The target is a clan AA aspartic protease from Cyanophyceae: MIQGTVVGLQARISLVLRVAGRSDLEVECIVDTGFEGALTLPPAVIDHLDLPYLSEISANLADNTDVIANVYRATILWRGVERNIAVLAMGRRPLIGTALLADYHLSVDFYEGGSVIIDDIL

The starting binder is a nanobody: QVQLQESGGGLVQPGGSLRLSCAASGFTFSAYGMSWVRQAPGEGREWVSSISYSGRLKYYADSVKGRFTIARDNVKNTLYLLMDSLKSDDTAVYYCARGDFPFELDSWGQGTQVTVSS

The predicted pose of the binder on its target:
Amino acid sequence: MIQGTVVGLQARISLVLRVAGRSDLEVECIVDTGFEGALTLPPAVIDHLDLPYLSEISANLADNTDVIANVYRATILWRGVERNIAVLAMGRRPLIGTALLADYHLSVDFYEGGSVIIDDIL
Amino acid sequence: QVQLQESGGGLVQPGGSLRLSCAASGFTFSAYGMSWVRQAPGEGREWVSSISYSGRLKYYADSVKGRFTIARDNVKNTLYLLMDSLKSDDTAVYYCARGDFPFELDSWGQGTQVTVSS
């Protein structure tokens, strides 16, 4: 079970990143069910962590425009298990997308301080 | 049972084009990301491109970006790879795979041969 809190009507959780040569890092992320990838991080954070480059992405946005961004590899601890994921270098705030939410139940109480729960589907 | 069947390979001259197809069955195609991976003779497998379940995210290896286009048709349960400006280095068996990350691919097709030669 992953637990988080609603702040400013955003569902927020803490994500653990494992970076070679560093202690584990907690990153506050917004849960975004409209984002189909695993994780976005601001480019400055990726540069600071020196994450290894993986590829390029073409992302089709909601207004049907395409943007080009760089993709990096990160190792996360997800539900107690290490996972390698693709991280898109974009945006000002870290986003968690449906690639990580797949096969889980998401519950959100949308008021200030409301609960965010990611747990197994019964 | 997940089934993936590639087609559309063949012999083409440098600078030419091909379109590969992958017919998918045995799973809910529209719920999964998909990938193309290639293997040249005597080499390991090289990831080529991936696409998210709706087709909104398209990833390309640096060796093919700007020349290859990945696409999917979730009505026909078919994955595509449009290959333009082909080079001899693109000669390989091309595999369709389920998953949208090169390190989390879990089901593979039989492959289709692409040969680029003058």

The site consists mainly of target strands spanning L54 to L61 and N84 to L88, together with V71 and the acidic loop residue E36. The binder's CDR2 and adjoining framework pair with the first strand through backbone hydrogen bonds, while CDR3 contributes aromatic contacts. Residues are numbered sequentially along each chain, not by an antibody scheme. All structures and binding outcomes here are computed, not measured. Each mutant is compared with the template, the best design up to that point.

## Mutant 1: K58→T

Binder K58, in CDR2, shares a backbone hydrogen bond with target S58. The prediction places K58→T far below the template. No reliable binding pose emerges. Threonine has the same backbone groups as lysine, so that bond alone does not explain the loss.

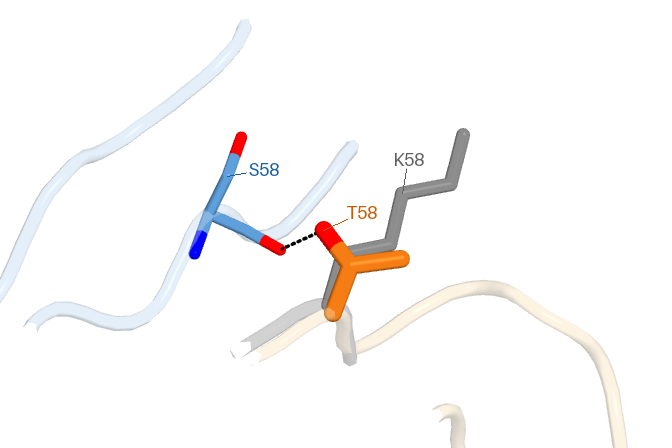
K58→T beside target S58, with the old side chain in gray, the new one in orange and the target in blue. Dashes in these pictures mark polar contacts in a single prediction; the description keeps to bonds found in a majority of the models.

## Mutant 2: F103→H

Binder F103, in CDR3, rests against target L54, R73, N84 and I85. If we introduce F103→H, we see looser predicted binding. Histidine keeps no steady contact, probably because its smaller, more polar ring suits this partly hydrophobic patch less well.

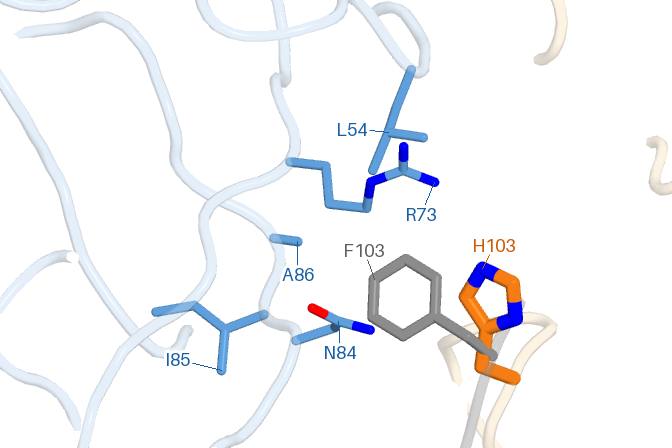
F103→H with target L54, R73, N84 and I85.

## Mutant 3: L57→D

Binder L57, in CDR2, nestles among target E36, I57 and A59. With L57→D, the binder is predicted to hold the target far less firmly. Its placement becomes uncertain. Aspartate likely sacrifices hydrophobic contact while bringing a negative charge close to target E36.

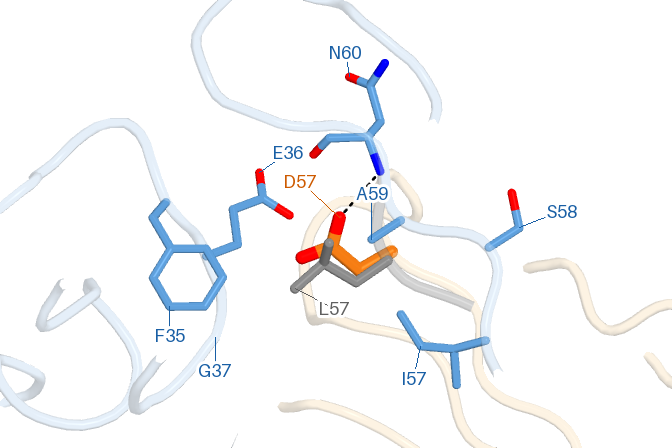
L57→D with target E36, I57 and A59.

## Mutant 4: L57→H

Histidine now replaces the leucine lying against target E36, I57 and A59. The sequence containing L57→H is expected to bind much more loosely. The complex has no dependable geometry, suggesting that a polar ring fits poorly here even without a negative charge.

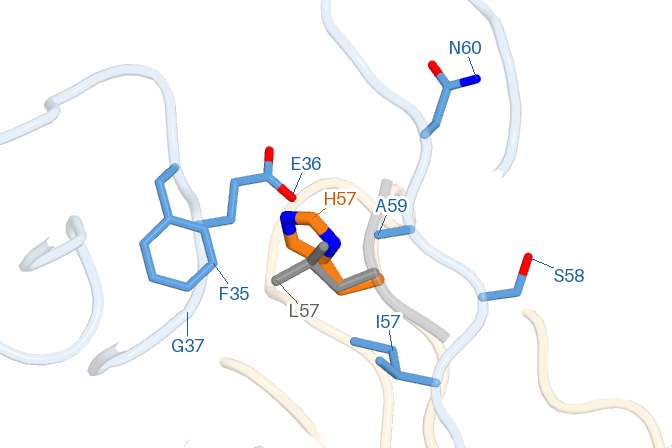
L57→H with target E36, I57 and A59.

## Mutant 5: K58→A

Alanine trims the binder lysine whose backbone pairs with target S58. With K58→A in place, predicted binding is far worse. No convincing pose is found. The lysine's length or charge may matter, although its contacts do not show how.

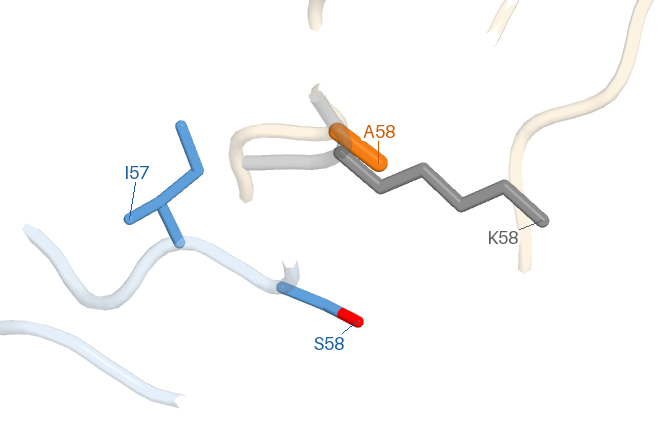
K58→A beside target I57 and S58.

## Mutant 6: S52→Y

Binder S52, in CDR2, touches target E36 and hydrogen-bonds to it. Grafting S52→Y onto the template greatly loosens its modelled grip. The binder cannot be placed with confidence, plausibly because the large ring crowds a close approach to the target loop.

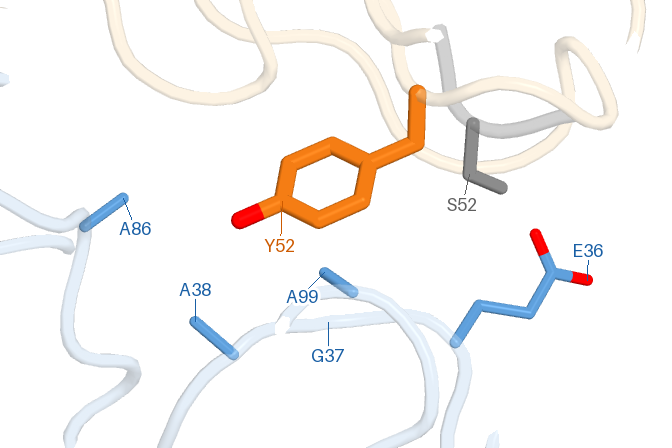
S52→Y with target E36, G37 and A38.

## Mutant 7: Y53→R

Binder Y53, in CDR2, leans on target E36. The prediction places Y53→R above the template, and the mutation is carried forward.

The arginine only grazes E36. Binder R56 also stops packing against that glutamate, and binder E104 loses its salt bridge to target R83. Direct contacts therefore do not explain the gain, though longer-range attraction between the new positive charge and E36 might.

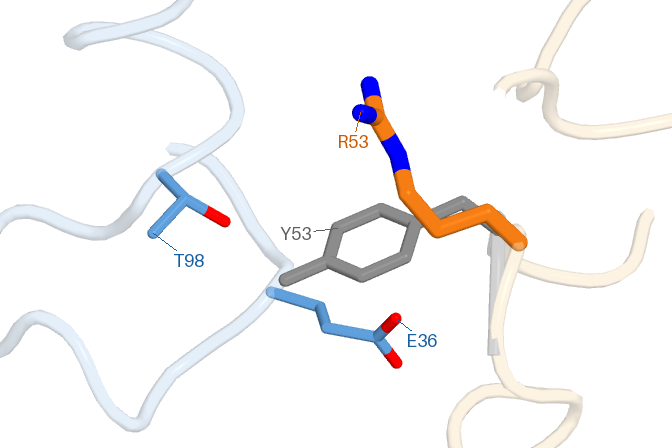
Y53→R with target E36 and T98.

## Mutant 8: L57→I

In the new template, binder L57, the neighbor of target E36, I57 and A59, is exchanged for its isomer. If we introduce L57→I, predicted binding becomes much looser. No trustworthy pose remains. Because isoleucine preserves size and hydrophobicity, the position appears to depend on leucine's shape, with its branch farther from the backbone.

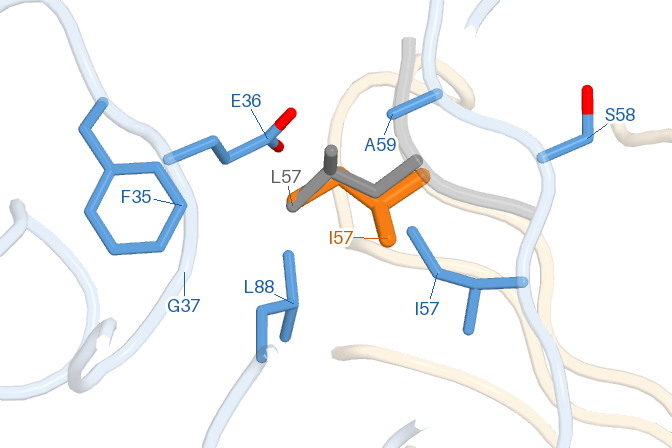
L57→I with target E36, I57, A59 and L88.

## Mutant 9: R53→S

Binder R53 makes only glancing contact with target E36. With R53→S, the binder is expected to hold the target far less firmly. Yet serine hydrogen-bonds to E36, and the salt bridge from binder E104 to target R83 returns. Positive charge at this position may be worth more than a direct hydrogen bond.

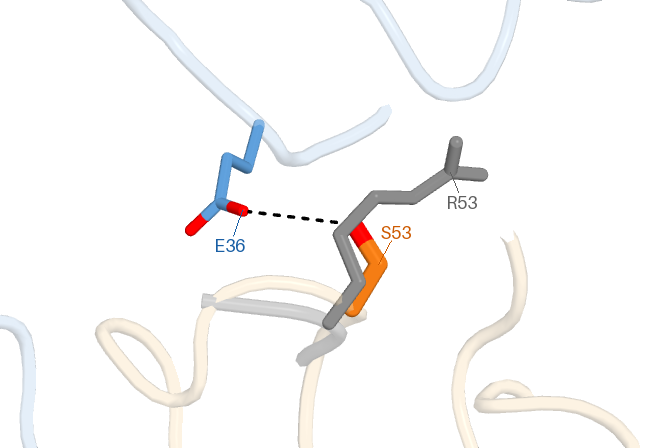
R53→S beside target E36.

## Mutant 10: K58→T

Threonine again replaces the lysine paired with target S58, this time in a binder carrying R53. The sequence containing K58→T is predicted to bind much more loosely. Here the backbone bond survives, and binder E104 regains its salt bridge to target R83. The lysine side chain evidently contributes something these contacts do not capture.

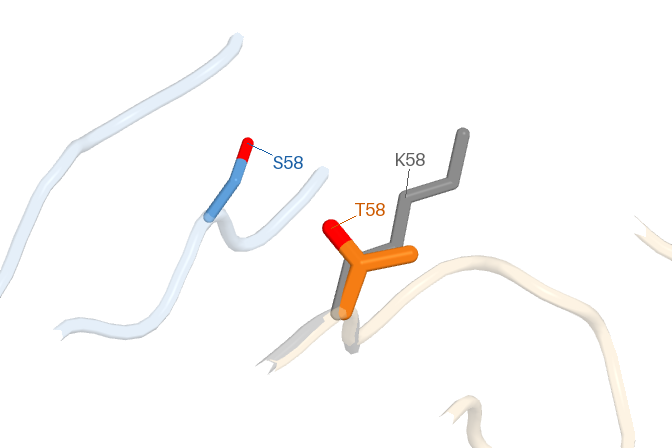
K58→T beside target S58.

## Mutant 11: S52→N

Binder S52 still lies against target E36 and hydrogen-bonds to it. With S52→N in place, predicted binding is better, and the template now carries S52→N/Y53→R.

Asparagine keeps the hydrogen bond but not the packing. Binder R56 settles back against E36, while binder S54 loses a backbone hydrogen bond to it. A compact amide may let CDR2 arrange itself better around the glutamate, without the bulk of tyrosine.

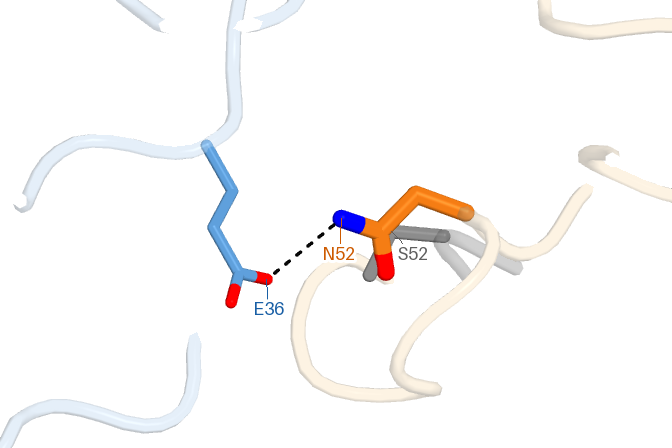
S52→N beside target E36.

## Mutant 12: F103→Y

In this template, binder F103 contacts target N84 and I85. Grafting on F103→Y leaves the modelled grip about the same, so phenylalanine stays. Tyrosine lightly brushes target A38, R83, N84, I85 and A99. Taken with the histidine result, this suggests that a benzene ring is useful and an added hydroxyl matters little.

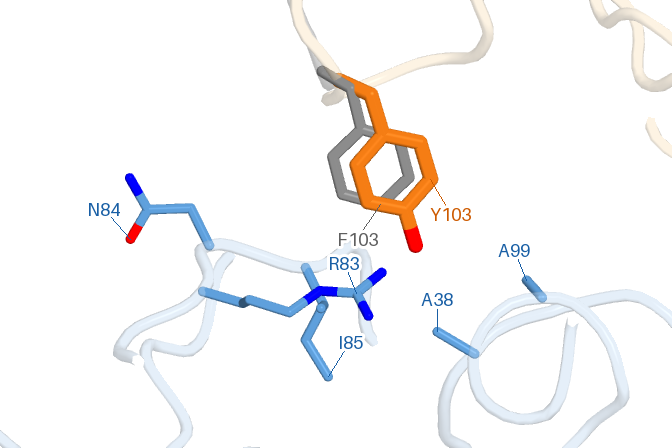
F103→Y with target A38, R83, N84, I85 and A99.

## Mutant 13: S54→R

Binder S54, in CDR2, hydrogen-bonds to target E36. The prediction places S54→R roughly level with the template, and it is not adopted. Arginine lies along E36 and forms a salt bridge with it. With binder R53 and R56 already nearby, another positive charge may add little over the original hydrogen bond.

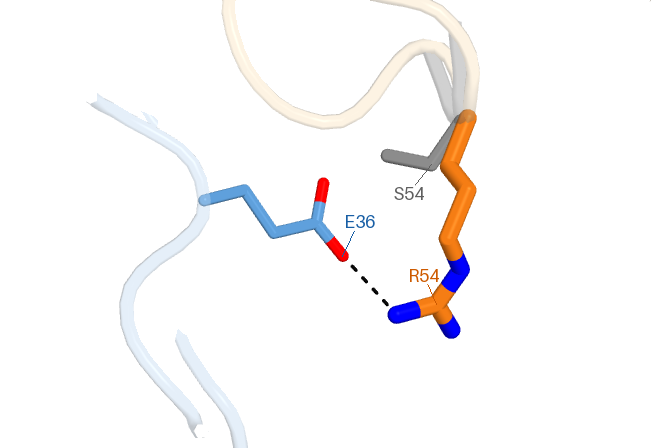
S54→R beside target E36.

## Mutant 14: Y59→E

Binder Y59, in CDR2, covers target I57 and V71. If we introduce Y59→E, we see far looser predicted binding. The binder has no well-defined pose. Glutamate probably both removes the ring's contact surface and sets a charge against nonpolar side chains.

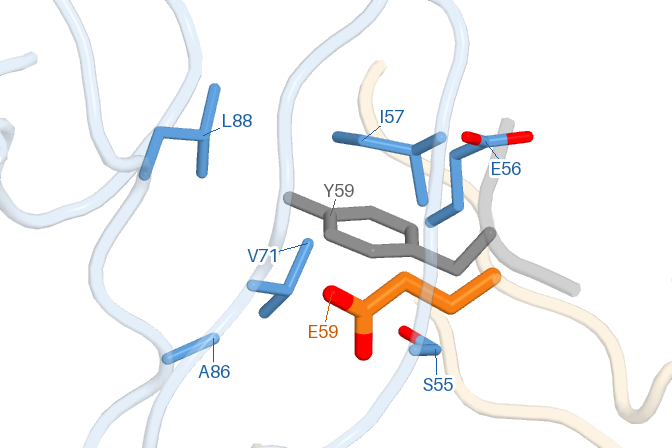
Y59→E with target E56, I57, V71 and L88.

## Mutant 15: R56→T

Binder R56, in CDR2, touches target E36 and N60 and pairs with the backbone of N60. With R56→T, the binder is predicted to hold the target far less firmly. Threonine keeps the backbone bond, touches E36 and hydrogen-bonds to it. However, packing against N60 disappears, as does the bond from binder N52 to E36. Arginine's reach and charge are likely missed.

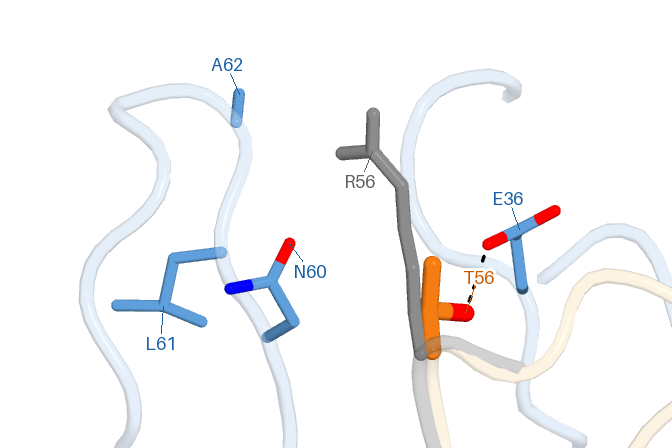
R56→T with target E36, N60, L61 and A62.

## Mutant 16: Y59→M

Methionine replaces the binder ring that spans target I57 and V71. The sequence containing Y59→M is expected to bind much more loosely. Methionine reaches only I57. Binder Y60 also loses its backbone bond to target E56, and binder D62 no longer packs against target Y53. Hydrophobicity alone seems insufficient, and the rigid ring may help seat the neighboring framework.

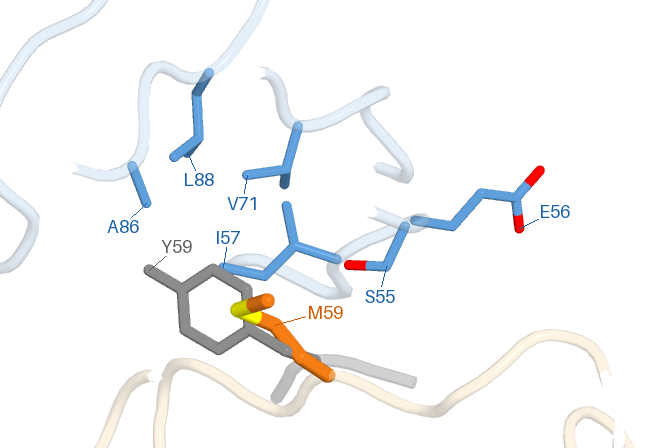
Y59→M with target E56, I57, V71 and L88.

## Mutant 17: R56→N

Asparagine replaces the binder arginine that contacts target E36 and N60. With R56→N in place, predicted binding is far worse. Asparagine hydrogen-bonds to E36 and keeps the backbone pairing with N60, but packs against neither. As with threonine, a short neutral side chain seems unable to stand in for a long cationic one.

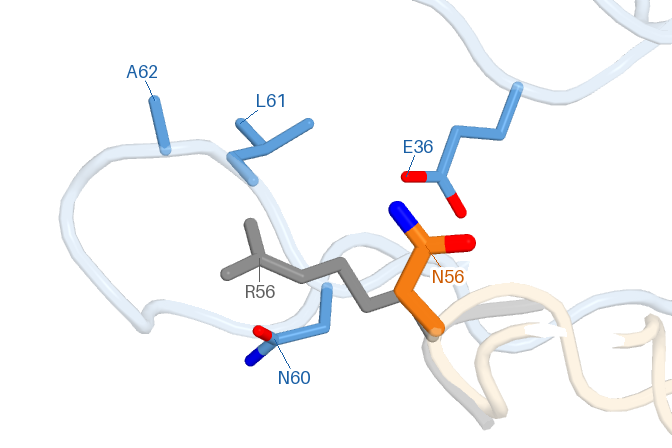
R56→N with target E36, N60, L61 and A62.

## The resulting design

The best design carries S52→N/Y53→R: QVQLQESGGGLVQPGGSLRLSCAASGFTFSAYGMSWVRQAPGEGREWVSSINRSGRLKYYADSVKGRFTIARDNVKNTLYLLMDSLKSDDTAVYYCARGDFPFELDSWGQGTQVTVSS

It is predicted to bind far better than the starting nanobody, and its interface is modelled with moderate confidence.

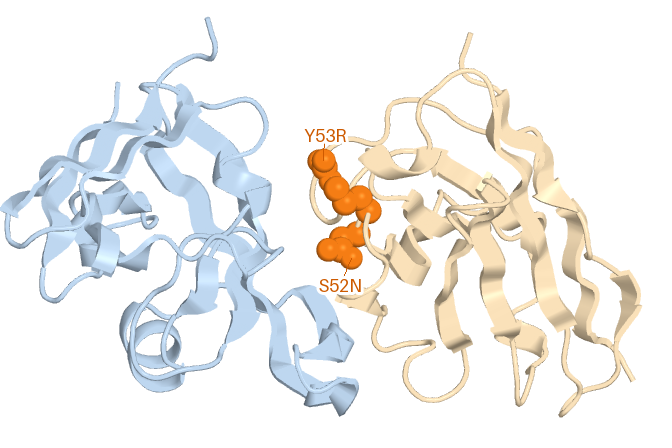
The whole final complex, with the target in pale blue, the binder in pale orange and the side chains of S52→N/Y53→R as orange spheres.

## What the target wants

The predictions favor a binder that pairs with the target's strand, joining the backbones of binder R56, K58 and Y60 to target N60, S58 and E56. Side chains along this stretch matter as well. The favored ones are a long, cationic arginine at binder position 56, leucine at 57, lysine at 58 and an aromatic tyrosine at 59. Every replacement tried there sharply weakens predicted binding, even isoleucine for leucine.

Around target E36, the predictions favor a compact hydrogen-bonding asparagine at binder position 52 and a positively charged arginine at 53, while 54 accepts serine or arginine. Near target N84 and I85, binder position 103 accepts phenylalanine or tyrosine.

The changes to avoid are a bulky ring at binder position 52, serine at 53, shorter neutral residues at 56 or 58, acidic residues at 57 or 59, and histidine at 103. An extra hydrogen bond or salt bridge does not by itself ensure better predicted binding.